Q: A phenylalanine on a helix of the target, a macro domain-containing protein, lies among leucines at the site this nanobody is modelled to cover.

The target sequence is MMKHQLGRFTIELAKGDITGLRVDAIVNAANTQLILGSGVAGAIRQRGGPSIQMECNKLAPINTGEAVITGGGSLLASFVLHAVGPIYHQYEPHKAEELLEDAVLNSLNFIRLNELKSIALPAISAGVYGFPAKKCAEIMMSACFKYIEKYSDPDSDTPVKIILCLYDQNMYDIFQKAFEWEIEKRK

The starting nanobody is DVQLVESGGGLVQPGGSLRLSCAASGDTFGINLMGWYRQAPGKQRELVATIVGESSTSYADSVKGRFTISRDNAKNTVYLQMNSLRPEDTAVYYCNAAKNGVQYRDDQYWGQGTLVTVSS

Folding the sequences together gives this model.
């Protein structure tokens, strides 16, 4: 099991269906219209029920790079964080990387805003949105490390777990390499 | 811009009840996370309760079972029903609202606060 701890934060990898995790919040790989279509979003709609889409309809549209919170309906997670990553080919590569980082950091910001104790993220933009898988993993892992380094406060000891939940072994292995690199850079 | 106005504070005996209200006005589109914080004399401000959407609630352990947060979407108003009040609940209570965030932005809005005093 791949994990890293800094202060009260733990980052770890998991493989499987993110909608089956018992965590405070899961991240949806959302579109700007917040329509729960397919992939992670479709699983959220199916398992969470119609209330999530109804909340989304009141919040849409949001910009690429942004994130918003809704309740979790009948999911095991109490909340859903709808984060909009870039459609890779719509942007210059550096801008796409910035927008992906923004989507991750804006999702993680809700740890502070709603005092979450656990959050799980899928690979954002790596599917039909076309973000190259290796670079996606590099950006997302870097953002998670950046977040915990910024908010590792010795005055707070409430444990917080950040889980990257990858659907299949191929994505898990790609994220593991990026994770190992982030750890290596800090030695 | 968003304005939050609290009301309903006051003096109450231990074991009593109060209901706080927070009315939101202005550019309220996109606000889905609201909550109550409190600050007792000489202490840091602490989260009391949050509500996301209409019914997704969370509570600090110290108030669980005694306080209930609720929302009236038609009035853009959030309530905090406080029952079985104790002297340690004495604090200024602040309403809070959050919008979506872009990196490095904390789009939080705060009310001016309402004082709750629990004393014999």

How should the results be read?

A: Every structure and binding effect here is inferred by computation, not observed. Numbering runs sequentially along each chain, with no antibody scheme. Each variant is built on and compared with the best design so far, the template.

Q: What happens with N32E and V52I together?

A: Binder Asn32, in CDR1, lies against target Leu59 and hydrogen-bonds to Glu55 and the Ile69 backbone. Val52, in CDR2, rests on target Ile69, Thr70 and Phe79. The calculation strongly disfavors the pair, and no reliable complex emerges. Repulsion from Glu55 or crowding at position 52 could be responsible.

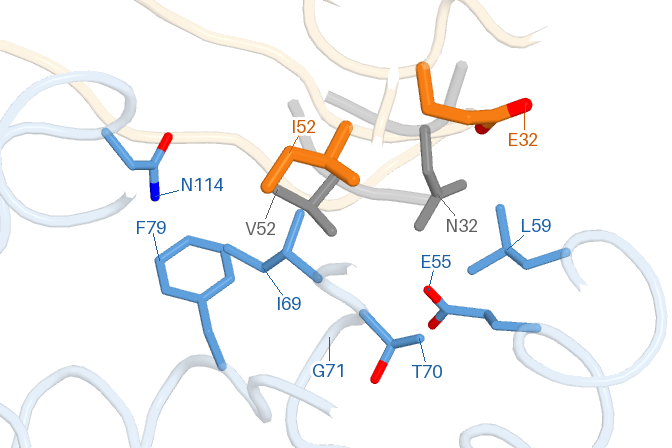
N32E and V52I near target Glu55, Leu59, Ile69 and Phe79, with old side chains gray, new ones orange and target residues blue. The close-ups each come from a single predicted structure, whose polar contacts are dashed; the text follows the consensus of the predictions, so the two can differ.

Q: And N100E, in CDR3?

A: Binder Asn100 hydrogen-bonds to target Glu66 and touches Val68. The variant is expected to be a much weaker binder, with no dependable placement. A carboxylate beside Glu66 probably turns an attraction into repulsion.

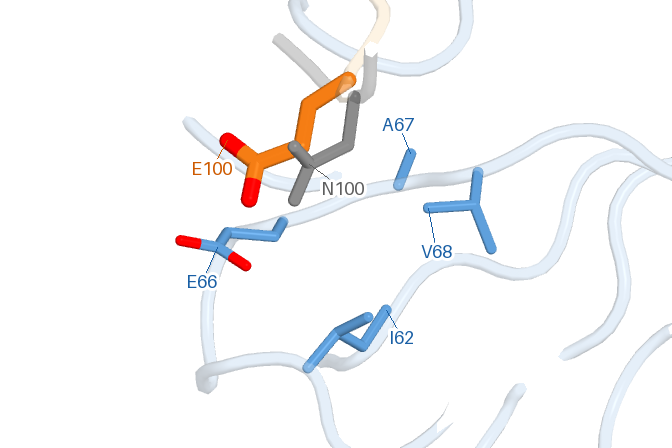
N100E beside target Glu66, Ala67 and Val68.

Q: What if N32E is paired with S56N?

A: Besides Asn32, this replaces CDR2's Ser56, which leans on target Phe79. It is far inferior by the score, and its position on the target is uncertain. Both variants carrying Glu32 cast suspicion on an acid near target Glu55, though neither isolates it.

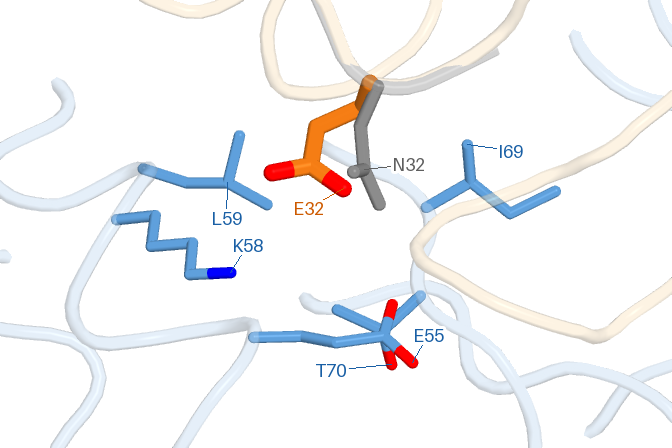
N32E overlaid on the template's pose, near target Glu55, Lys58 and Leu59.

Q: How about E54R with G101A?

A: Binder Glu54, in CDR2, forms a salt bridge with target Lys58, while the backbone of CDR3's Gly101 hydrogen-bonds to Asn106. The combination is predicted to be very harmful, leaving no convincing arrangement. Arginine would face a like charge, and alanine could restrict a turn that needs glycine's flexibility. Either might suffice.

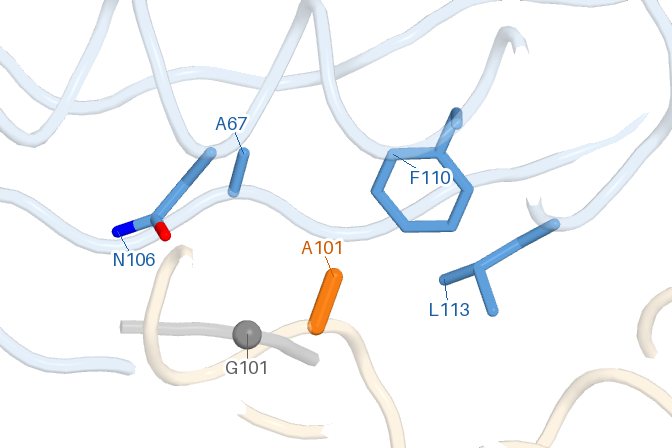
G101A near target Ala67, Asn106 and Phe110.

Q: What does V52L do alone?

A: It replaces the valine seated on target Ile69, Thr70 and Phe79. Binding is predicted to be much weaker, and the model cannot settle on a complex. Leucine is also hydrophobic, so the likely problem is shape: it reaches farther and branches later than valine.

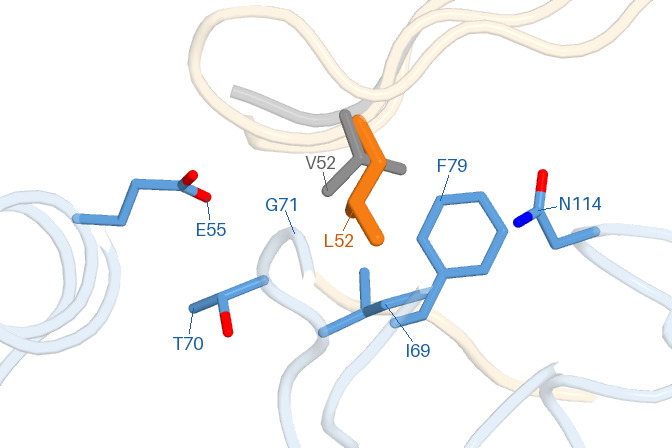
V52L superimposed on the template's pose, by target Ile69, Thr70 and Phe79.

Q: And S58N, also in CDR2?

A: Binder Ser58 has no consistent contact with the target. The calculation favors this substitution, and the variant becomes the template. Asn58 hydrogen-bonds to the backbone of target Asn114, probably because its amide reaches farther than serine's hydroxyl. The gain comes despite binder Asp106 losing its salt bridge with target Arg112.

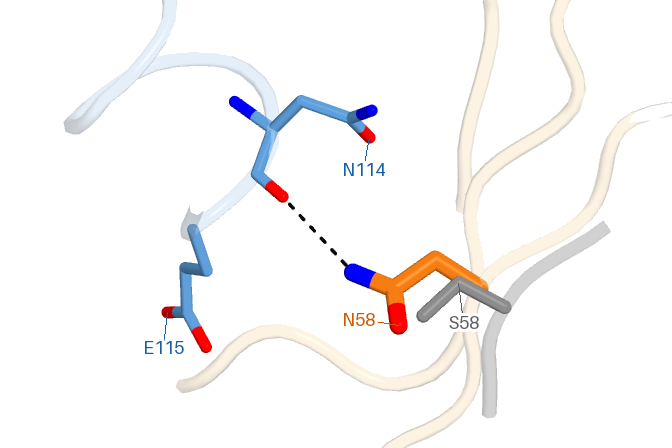
S58N next to target Asn114 and Glu115.

Q: What about D107S?

A: Binder Asp107, in CDR3, only grazes target Asn109. The substitution is predicted to be harmless but no help, so the template stays. Serine makes no lasting contact, suggesting that this side chain contributes little.

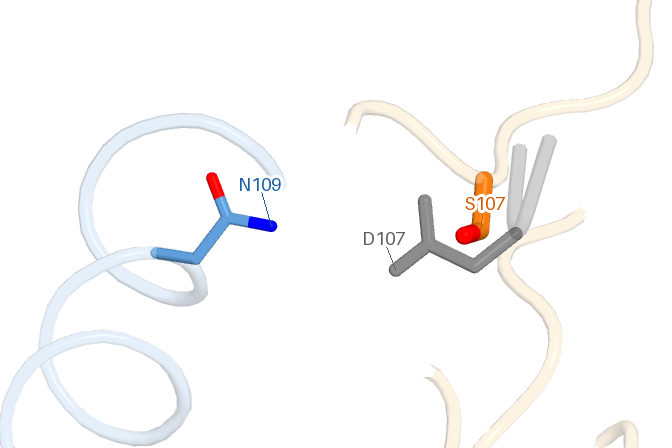
D107S near target Asn109.

Q: How do V52Y and G53S fare?

A: Binder Val52 sits on the patch around target Ile69, and neighbouring Gly53 just brushes Glu55. This variant is far inferior by the score and has no trustworthy pose. Tyrosine may be too large where even leucine is disfavored, but serine's share is unknown.

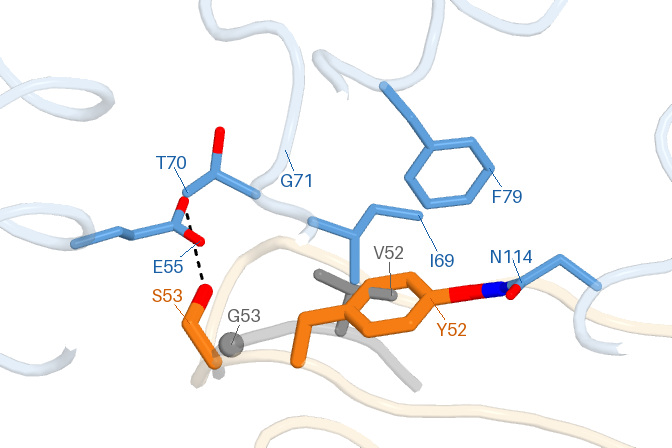
V52Y and G53S near target Glu55, Ile69 and Phe79.

Q: What of L33A with G101L?

A: Binder Leu33, in CDR1, nestles against target Phe110, Leu113 and Asn114. In this template, Gly101 makes a backbone-to-backbone hydrogen bond with target Ala67. A much weaker binder is expected, with no clear docking position. Alanine would give up hydrophobic contact and leucine might crowd the CDR3 turn, but the effects cannot be separated.

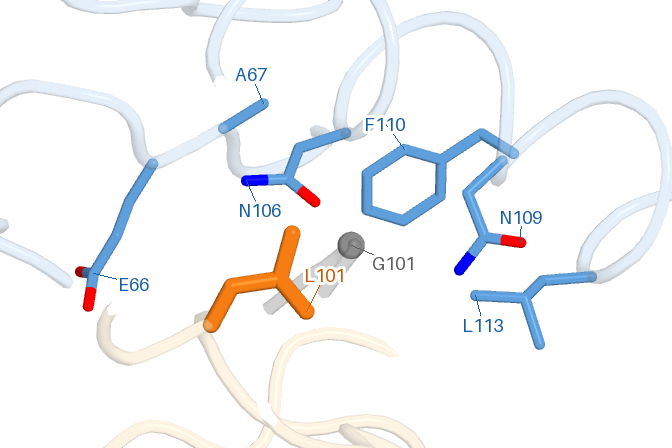
G101L laid over the template's pose, near target Ala67, Asn106 and Phe110.

Q: And L33M with V52R?

A: These replace the binder's leucine on target Phe110 and its valine on Ile69. The calculation heavily disfavors them and yields no credible complex. A long, charged arginine seems ill suited to valine's compact seat, so methionine cannot be judged from this pair.

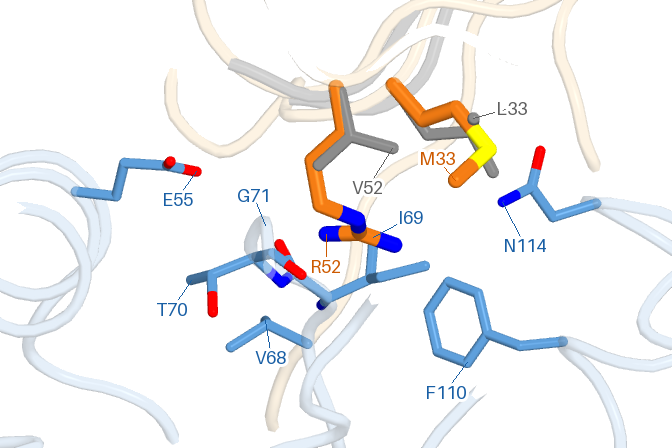
L33M and V52R placed on the template's pose, near target Ile69, Thr70 and Phe110.

Q: What happens with A98V and N100A in CDR3?

A: Binder Ala98 scarcely reaches target Leu113, and Asn100 rests on Val68. The variant is predicted to bind more tightly and becomes the template, keeping Asn58. Val98 now packs against Leu113, while Ala100 only skims target Glu66, Ala67 and Val68. Binder Asn32 gains packing on target Val68 and Ile69, and binder Tyr104 on Leu105. Valine may fill a gap while alanine lets the loops settle closer, though neither can be credited alone.

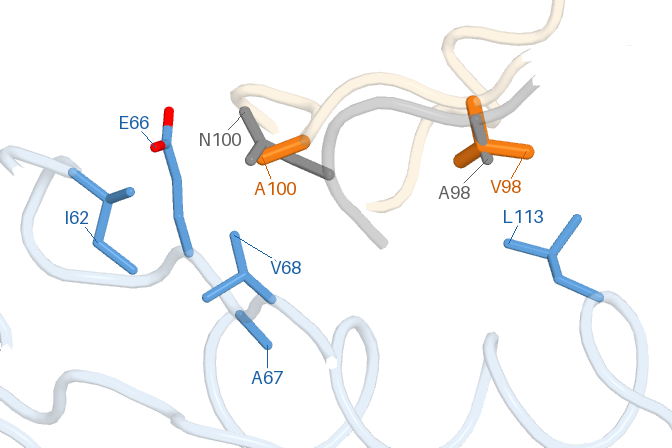
A98V and N100A near target Glu66, Val68 and Leu113.

Q: How about N32I with G53H?

A: Binder Asn32 now touches target Leu59, Val68 and Ile69 and still hydrogen-bonds to the Ile69 backbone. Gly53 is barely in reach of Glu55. The pair is predicted to be very harmful. Ile32 meets target Leu59, Val68 and Phe110 without the hydrogen bond, and His53 presses on Glu55. Isoleucine's early branch or the loss of glycine might strain the loops, but the contacts do not settle the cause.

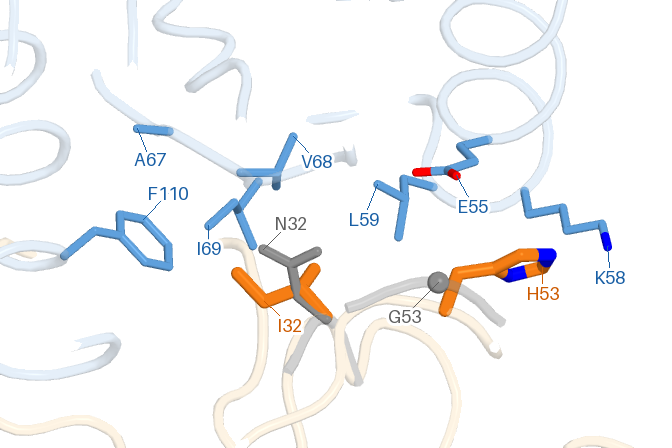
N32I and G53H near target Glu55, Leu59, Val68 and Phe110.

Q: What does N32W do?

A: It replaces that same asparagine, tucked against target Leu59, Val68 and Ile69. The variant is expected to be a weaker binder. Trp32 keeps a hydrogen bond to the Ile69 backbone and lies on Glu55 and Leu59, but no longer packs on Val68 or Ile69. The ring is probably too bulky to sit as closely.

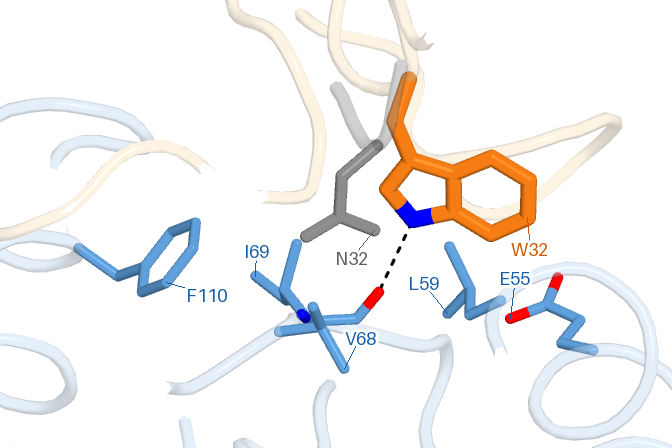
N32W among target Glu55, Leu59, Val68 and Ile69.

Q: And L33F?

A: In this template, binder Leu33 contacts target Phe110 and Leu113. The variant is inferior by the score. Phe33 keeps those partners and adds Ile69 and Asn114, and binder Tyr37 gains a hydrogen bond to the target's Leu113 backbone. However, binder Asn32 loses its packing on Val68 and Ile69, so the larger ring may displace its neighbour.

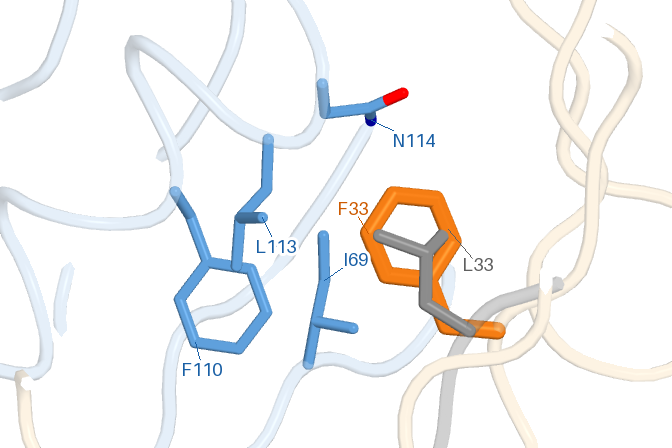
L33F among target Ile69, Phe110, Leu113 and Asn114.

Q: What about N32L?

A: This removes the amide that bonds to the target's Ile69 backbone beside Leu59 and Val68. Predicted binding is about unchanged, and the template stays. Leu32 lies against target Leu59, Val68 and Phe110. Binder Asp61 gains a salt bridge with target Lys117, while binder Leu33 loses contact with Leu113. The gains plausibly offset the losses, so the hydrogen bond appears replaceable.

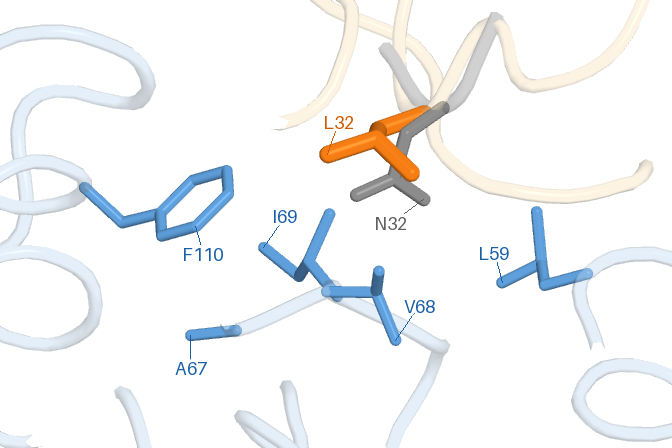
N32L beside target Leu59, Val68, Ile69 and Phe110.

Q: Which design comes out best overall?

A: The one carrying S58N, A98V and N100A. It is far superior to the start by the score, and its interface is modelled with confidence.

Its sequence is DVQLVESGGGLVQPGGSLRLSCAASGDTFGINLMGWYRQAPGKQRELVATIVGESSTNYADSVKGRFTISRDNAKNTVYLQMNSLRPEDTAVYYCNAVKAGVQYRDDQYWGQGTLVTVSS

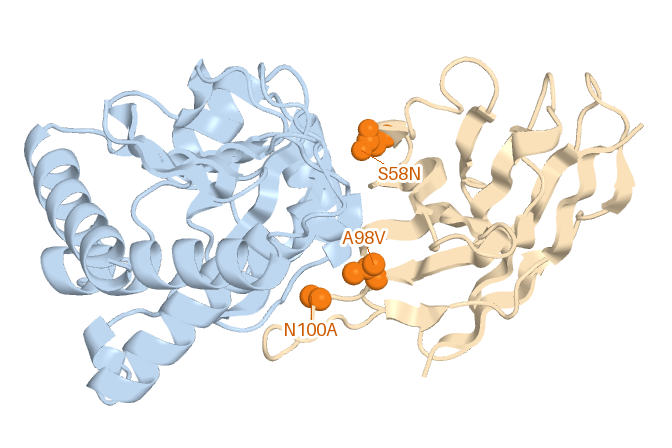
The final complex, with the target pale blue, the binder pale orange and side chains that differ from the start as orange spheres.

Q: What does this target want from a binder?

A: The predictions favor closely fitted, modestly sized side chains at the centre: Val52 on target Ile69, Thr70 and Phe79, Leu33 on Phe110 and Leu113, and Val98 on Leu113, paired with a small Ala100. Position 32 suits asparagine or leucine, against target Leu59 and Val68.

Around that centre, they favor Asn58 reaching the target's Asn114 backbone. The best model also has binder Thr50 bonded to Asn114, Glu54 paired with Lys58, Tyr104 on Leu105, and Asp106 bonded to Asn109.

They argue against an acid at binder position 100, aromatic rings at 32 or 33, and enlarging Val52. Glu32 and replacements of Gly53, Glu54 or Gly101 also merit caution, although these appear only alongside other substitutions.